# Reading an Arginine-Rich Groove: Lessons from One Minibinder

The most distinctive feature of this site is an arginine on a target helix, flanked by a second arginine and two acidic residues. Close by lies a greasy loop rich in proline, isoleucine and leucine. A binder here has to satisfy charge on one side and cover oil on the other.

The target is a DUF2087 domain-containing protein from Verrucomicrobiota, and the sequence shown may be one domain of it. Structures and binding effects alike are computed here, and experiments might well disagree with these model predictions.

Target sequence: MDETRIKRQMTREDQIRKEILFQLYAVRPIALSAGRIGRDAARERYDFTPVEVRREAEFLADEGLIARVDEPGTTGRLYRIHAAGVRHYERAISS

Starting binder, 88 residues: MVEEMIKELREVSVEYFKNPKVTFRETFRKLREIFEKYFKEMGMSRENMEKMYIAAGRVFDHSDNREEFEKKFEEFAKELKKFIEENQ

This is the structural model for those sequences.
């Protein structure tokens, strides 16, 4: 992986994390799948794949900013914004 | 009253599938406004409103296209009517 790809991957990861928090904050307390987050991001011309979104959502969940939600009869894992994630996001947009 | 609520919910939801510029965020902002309006008029708690608002989100997440959505939305509408009858 060349230096340009490494820089893009780091910036891209930040963009995906911001998009995840943005969407989950906006629809709270609704839980969304990585697929839904990716599809909605694509409507705003972001090309995030479901795999990338899931990877970054798991990162945010490990940090305690979002919570994993498992529902019977749903396909795959859902995510919902955590109280810590709400505070984190609100701090970021107020500065 | 419930029938009017369901009509409004359906219209907002279908617009998401008809218009590629409409985001999920915008759709759910409108859906939340509809839920708040009608649940307030019915004297229903915010907690009960949020349960049905969350259920509406699942309909979208389980639907890949408009046809699937409309089918599952009608199942949701029946659940919404029953929920309101049981909690009003």
């Amino acid at each position: 992986m060349d230096e340009t790809r490494i820089k893009r991957q780091m910036t891209r990861e930040d963009q995906i994390r911001k998009e995840i928090l943005f969407q989950l904050y906006a629809v709270r307390p609704i839980a969304l799948s990585a697929g839904r987050i990716g599809r909605d991001a694509a409507r705003e011309r972001y090309d995030f794949t479901p795999v990338e979104v899931r990877r970054e959502a798991e990162f945010l969940a490990d940090e305690g900013l979002i919570a994993r939600v498992d529902e019977p009869g749903t396909t795959g894992r859902l995510y919902r914004i955590h109280a810590a994630g709400v505070r984190h996001y609100e701090r970021a947009i107020s500065s | 009253m419930v029938e009017e609520m369901i009509k409004e919910l359906r219209e907002v939801s279908v617009e998401y599938f008809k218009n590629p510029k409409v985001t999920f965020r915008e759709t759910f902002r409108k859906l939340r406004e509809i839920f708040e309006k009608y649940f307030k008029e019915m004297g229903m708690s915010r907690e009960n409103m949020e349960k049905m608002y969350i259920a509406a989100g699942r309909v979208f997440d389980h639907s890949d296209n408009r046809e699937e959505f409309e089918k599952k939305f009608e199942e949701f509408a029946k659940e919404l009517k029953k929920f309101i009858e049981e909690n009003q």

The central arginine is the target's R36, with R43, D40 and E44 as its charged neighbors; the greasy loop includes P29, I30 and L32. In the starting model, the binder's D61 formed a salt bridge with R36 and hydrogen bonds with the target's S33. The binder's R25 paired with E44, while its F24, F28, Y53 and I54 supplied hydrophobic cover. Each mutant below is compared with the baseline, meaning the best design so far.

## 1. F to M at position 28

The mutant with F to M at position 28 behaved as an improved binder in the predictions, and became the new baseline. This residue sits on the binder's second helix, facing the greasy part of the site. The phenylalanine had packed on the target's I30; the methionine packed on V27 instead. A plausible reason is that a flexible, unbranched side chain fits this hydrophobic surface more easily than a rigid ring.

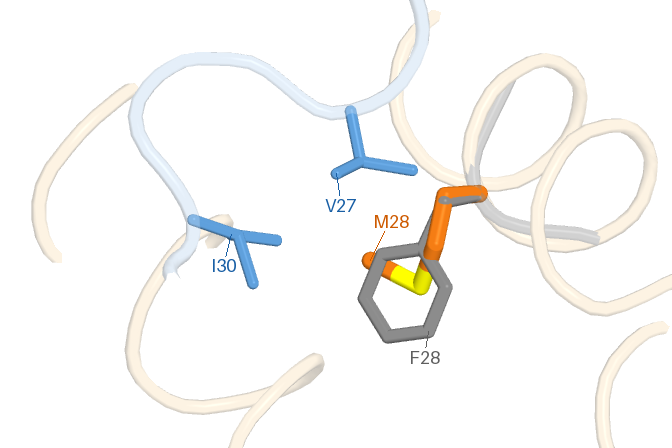
Close-up of F to M at position 28, with the old side chain in gray, the new one in orange and the target's V27 and I30 in blue. The close-ups each come from a single predicted structure, whose polar contacts are dashed; the description keeps to bonds found in a majority of the models.

## 2. F to S at 24, R to K at 32, R to V at 58

Given F to S at position 24, R to K at 32 and R to V at 58, the binder was predicted to bind the target better, and all three swaps were carried forward. F24 had lain against the target's V27, L32 and R36. S24 gave up that packing for side-chain hydrogen bonds to R36 and D40, and its backbone kept its own bond to D40. V58 lost the salt bridge that R58 had made with E71, and K32 had no steady contact. The small polar serine suits the charged pair, which may have helped, but the three swaps were not separated.

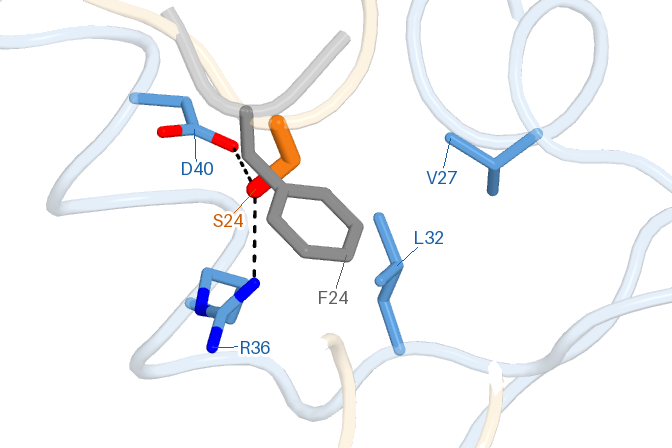
Close-up of F to S at position 24, with the target's V27, L32, R36 and D40.

## 3. Y to M at position 53

In terms of predicted binding, Y to M at position 53 was a step backward from the baseline, which stayed as it was. Position 53 is on the third helix, near the target's P29 and I30. The tyrosine had no steady contact in the baseline, whereas the methionine packed on both residues. Elsewhere, the binder's Y16 lost its hydrogen bonds to D40 and R43. Losing those polar contacts may have cost more than the new hydrophobic ones returned.

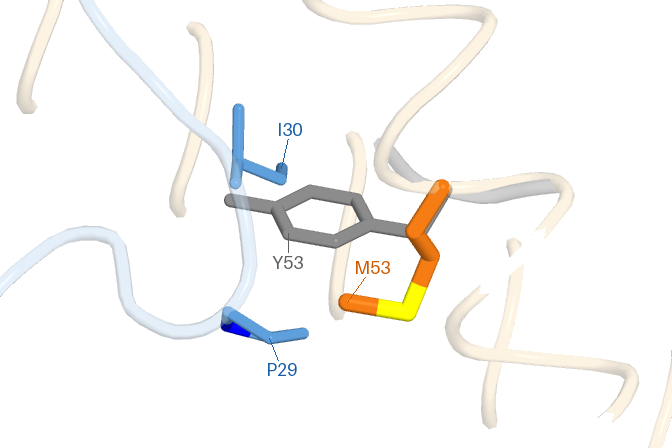
Close-up of Y to M at position 53, the old binder laid onto the new pose, with the target's P29 and I30.

## 4. V to T at 2, R to E at 46, H to E at 62

Applied to the baseline, V to T at position 2, R to E at 46 and H to E at 62 strongly disfavored predicted binding, so none was kept. Positions 2 and 46 touched nothing on the target before or after. H62, at the end of the third helix, had hydrogen-bonded to the backbone of A31 and packed on E71 and L78; E62 packed only on T74. Those lost contacts may be part of the story, but the swaps came together and the blame cannot be divided.

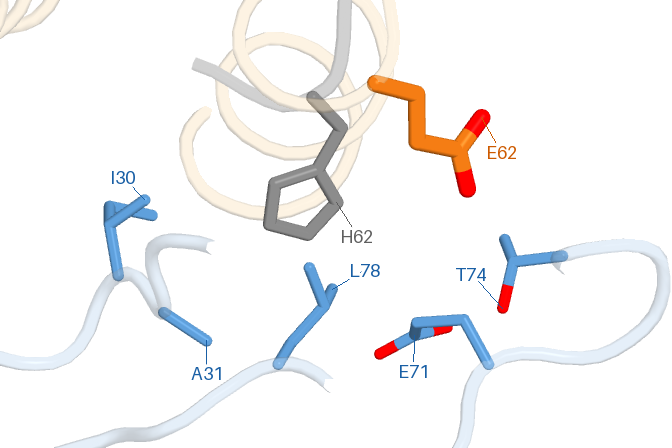
Close-up of H to E at position 62, with the target's I30, A31, E71, T74 and L78.

## 5. Y to I at position 16

What was modeled next was Y to I at position 16, and it appeared to impair binding severely; the baseline stood. Y16, on the first helix, had hydrogen-bonded to R36 and D40 and packed across R36, R39, D40 and R43. With isoleucine, the model settled on no trustworthy arrangement, so its new contacts cannot be read. Isoleucine has neither a hydroxyl nor an aromatic ring, which makes it a poor stand-in among charged residues.

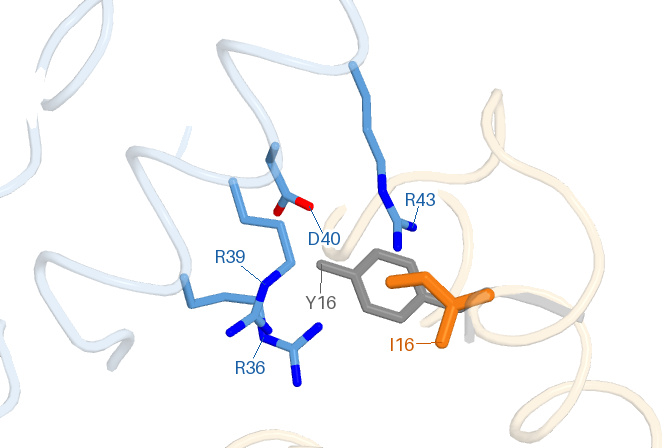
Close-up of Y to I at position 16, with the target's R36, R39, D40 and R43.

## 6. D to E at position 61

The mutant with D to E at position 61 behaved as a binder predicted to be about equal to the baseline, which was left unchanged. D61 sits on the third helix, where it formed a salt bridge with R36 and packed on I30 and L32. E61 did exactly the same. Both side chains carry a negative charge, probably the feature that matters most opposite an arginine.

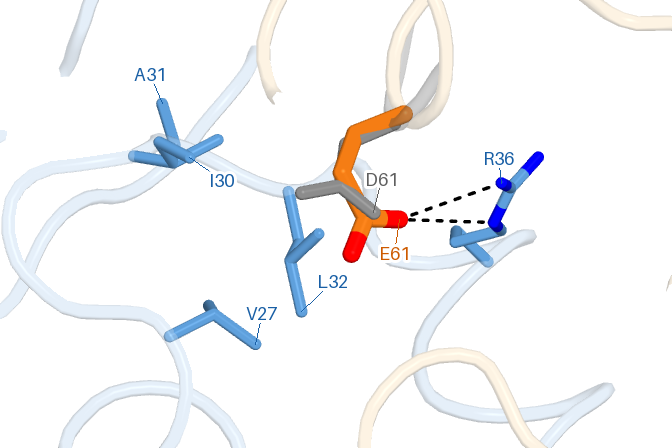
Close-up of D to E at position 61, with the target's V27, I30, A31, L32 and R36.

## 7. M to L at position 44

Given M to L at position 44, the binder was predicted to bind better, and L44 joined the baseline. This residue lies in the loop between the second and third helices, away from the target. Neither side chain made a steady contact, and no other contact changed. The interface therefore does not explain the gain.

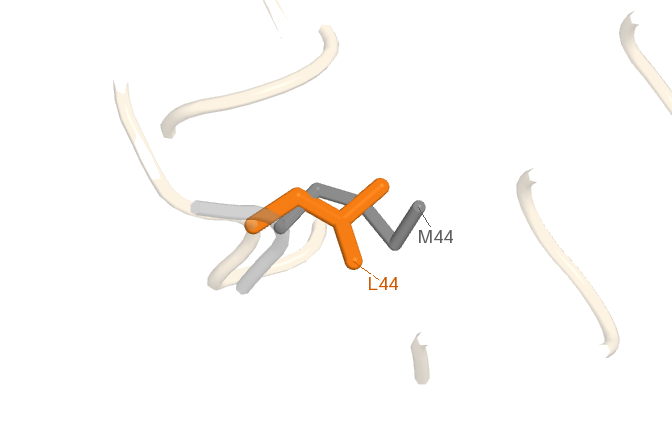
Close-up of M to L at position 44, where no target residue is close enough to be drawn.

## 8. Y to M at position 53, on the new baseline

In terms of predicted binding, Y to M at position 53 was a large step backward from the baseline, now carrying L44, and it was not kept. M53 packed on the target's P29, where Y53 had touched nothing steadily. The binder's K32 gained hydrogen bonds to the backbones of A26 and R28. In exchange, the backbone bonds from Y16 and N19 to R43 disappeared, as did T23's packing on E44. As before, the losses around the charged patch may have outweighed the gains.

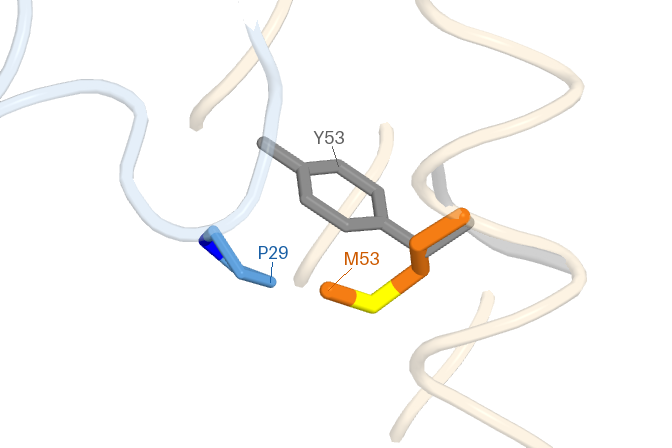
Close-up of Y to M at position 53, the old binder laid onto the new pose, with the target's P29.

## 9. P to G at 20, S to L at 24, Y to M at 53

Applied to the baseline, P to G at position 20, S to L at 24 and Y to M at 53 strongly disfavored predicted binding, and all three were dropped. The whole pose shifted. L24 packed on L32 and R36 but lost the serine's side-chain hydrogen bonds to R36 and D40. G20 grazed R43 much as P20 had, and M53 made only weak contact with the loop. Losing polar partners at position 24 is one likely cost, though the trio was not untangled.

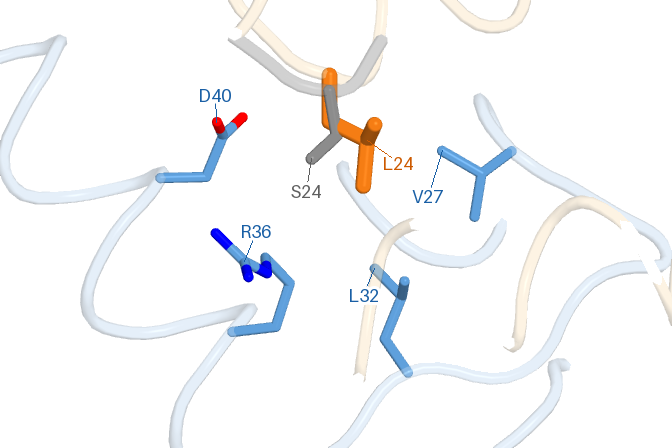
Close-up of S to L at position 24, with the target's V27, L32, R36 and D40.

## 10. V to K at 14, Y to M at 53, H to E at 62

What was modeled here was V to K at position 14, Y to M at 53 and H to E at 62, and together they appeared to enhance binding. All three entered the baseline. The pose shifted again: M53 packed on P29 and I30, E62 kept H62's packing on L78 but lost E71 and the bond to A31, and K14 touched nothing. Y16 gave up most of its contacts, while the backbones of P20 and R25 bonded to R43 and D40. M53 had fared poorly alone, so its value seems to depend on its company; which partner mattered is unknown.

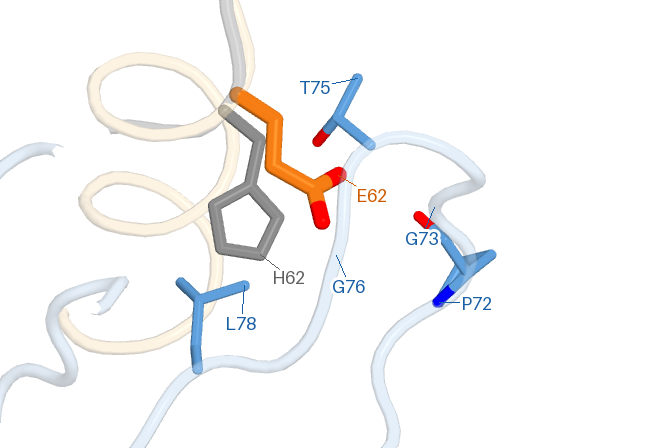
Close-up of H to E at position 62, the old binder laid onto the new pose, with the target's P72, G73, T75, G76 and L78.

## 11. S to G at 13, P to G at 20, S to L at 24

The mutant with S to G at position 13, P to G at 20 and S to L at 24 behaved as a badly compromised binder in the predictions, and the baseline held. Position 13 made no contact either way. G20 lost the backbone hydrogen bond that P20 had made to R43. L24 kept its backbone bond to D40 and added packing on L32, R36 and D40. That extra packing did not rescue the design, perhaps because leucine offers nothing polar to the charged pair.

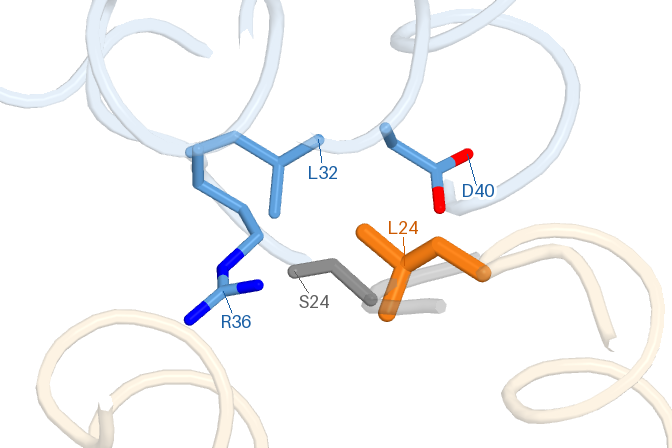
Close-up of S to L at position 24, with the target's L32, R36 and D40.

## 12. E to K at position 36

Given E to K at position 36, the binder was predicted to bind about as well as before, and the baseline was unchanged. This second-helix residue points away from the target, and neither side chain touched it. The one difference was new packing by the binder's E62 on T75. With no direct contact at stake, a near-neutral result is unsurprising.

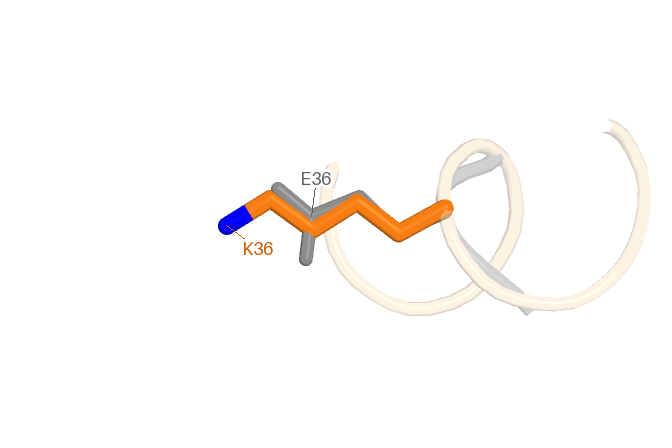
Close-up of E to K at position 36, where no target residue is close enough to be drawn.

## 13. V to A at 12, P to G at 20, S to L at 24

In terms of predicted binding, V to A at position 12, P to G at 20 and S to L at 24 were a large step backward from the baseline, and none was kept. Position 12 had no target contact before or after. G20 again lost the backbone bond to R43, and L24 again packed on L32 and R36. R25 lost its packing on V27 and its backbone bond to D40, a disturbance that may have contributed.

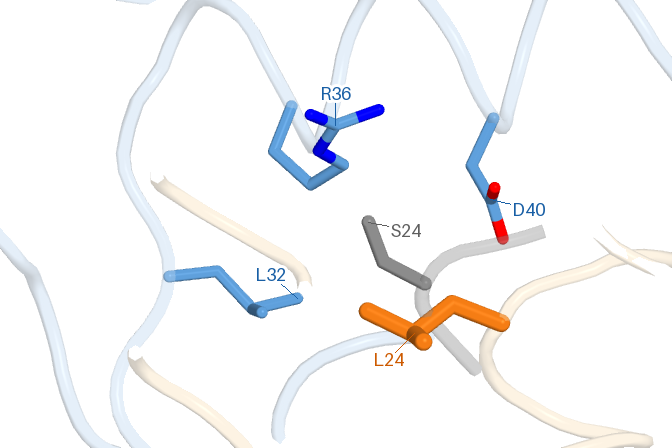
Close-up of S to L at position 24 in the mutant that also carries V to A at 12, with the target's L32, R36 and D40.

## 14. P to G at 20, S to L at 24, R to E at 46

Applied to the baseline, P to G at position 20, S to L at 24 and R to E at 46 strongly disfavored predicted binding, and the baseline stayed put. The model was too unsure of how this mutant would dock for its contacts to be interpreted. Before the swaps, the backbones of P20 and S24 had bonded to R43 and D40, while R46 had touched nothing. The contacts cannot say which swap did the damage.

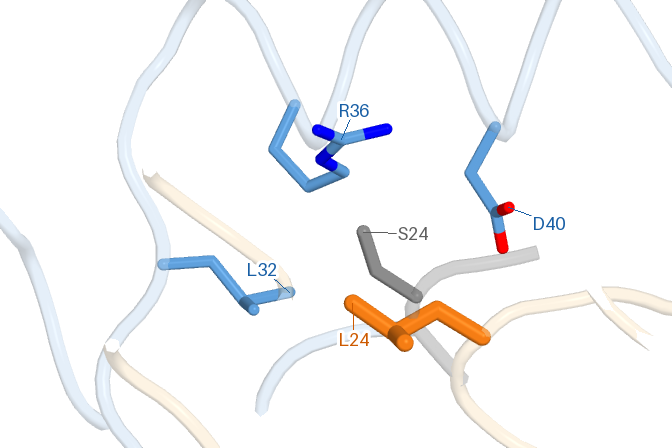
Close-up of S to L at position 24 in the mutant that also carries R to E at 46, with the target's L32, R36 and D40.

## 15. Y to I at 16, K to Y at 32, E to F at 62

What was modeled here was Y to I at position 16, K to Y at 32 and E to F at 62, and the set appeared to impair binding severely. None was kept. K32 had hydrogen-bonded to the backbones of A26 and R28 and packed on I30; Y32 held none of this. F62 moved from L78 to T74, and I16 lost even the slight touch Y16 had kept on R36. Losing the lysine's polar contacts is a plausible cost, but the three swaps were not tested apart.

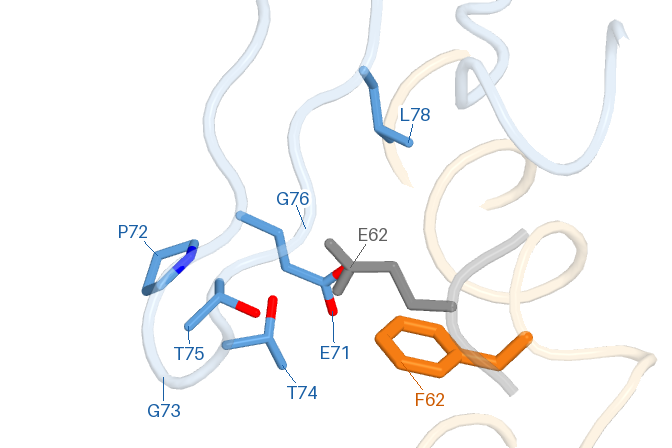
Close-up of E to F at position 62, with the target's E71, P72, G73, T74, T75, G76 and L78.

## 16. S to L at position 24

The mutant with S to L at position 24 behaved as a severely compromised binder in the predictions, and the baseline remained. This time the swap stood alone. L24 kept the backbone bond to D40 and packed on L32, R36 and D40. Around it, R25 lost its backbone bond to D40, M28 its packing on L32, and K32 its packing on I30. A greasy side chain beside two charged residues appears to be a bad trade, even with more contact.

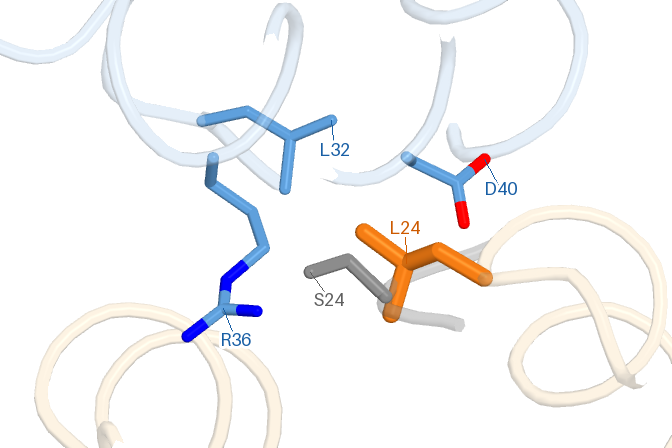
Close-up of S to L at position 24 as a single swap, with the target's L32, R36 and D40.

## 17. M to Q at position 53

Given M to Q at position 53, the binder was predicted to bind about as well as the baseline, which was not replaced. M53 had packed on P29 and I30; Q53 kept only I30. Glutamine is similar in length to methionine but more polar, so this edge of the loop seems to tolerate some polarity.

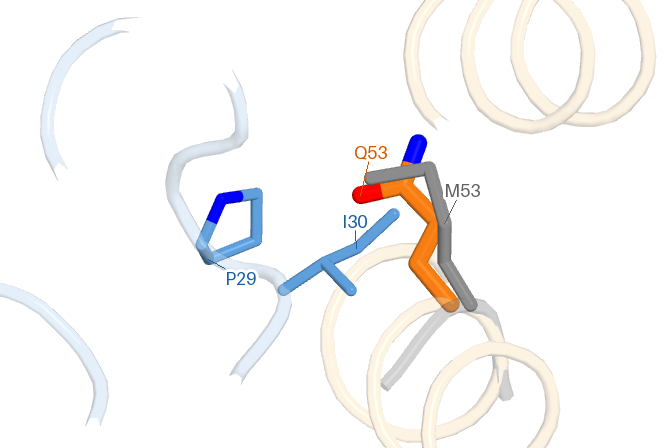
Close-up of M to Q at position 53, with the target's P29 and I30.

## The final design

The best design was the mutant from trial 10, predicted to bind far better than the start. It carries K14, S24, M28, K32, L44, M53, V58 and E62.

Final binder: MVEEMIKELREVSKEYFKNPKVTSRETMRKLKEIFEKYFKEMGLSRENMEKMMIAAGVVFDESDNREEFEKKFEEFAKELKKFIEENQ

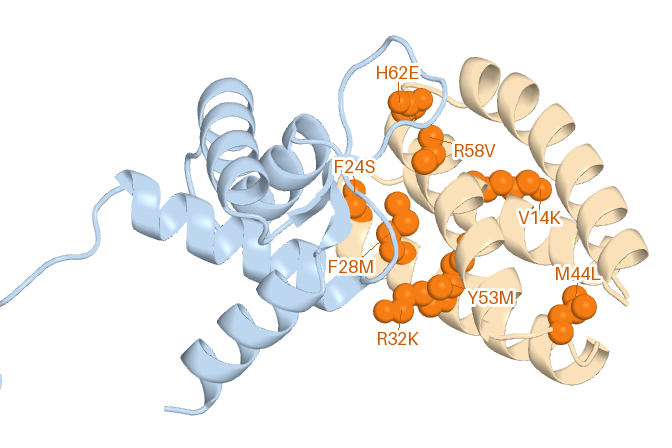
The whole final complex, with the target in pale blue, the binder in pale orange, and the side chains that differ from the start as orange spheres.

## What this target wants from a binder

The predictions favor meeting R36 with acid. The binder's D61 does so on the third helix, and glutamate scored about the same there. In the final model, D64 adds a salt bridge to R36, and R25 pairs with E44; neither position was varied.

At position 24, beside R36 and D40, they favor a small polar serine. Leucine was strongly disfavored alone and in every combination tried. At position 28, methionine was favored over phenylalanine against V27, I30 and L32. Lysine at 32 reaches the backbones of A26 and R28 in the final model, and tyrosine there failed only in company.

Keeping Y16 is also favored: isoleucine did badly alone, when Y16 was gripping the charged patch, and again in a group after most of those contacts had gone. Position 53 depends on context, since methionine lost alone but succeeded alongside K14 and E62, after which glutamine did equally well. Glutamate at 62 likewise appeared in both a failure and a success. Glycine at 20 was never tested without leucine at 24, so its own effect is unknown.

The main thing to avoid is trading polar character beside R36 and D40 for extra greasy contact. More packing did not reliably mean better predicted binding.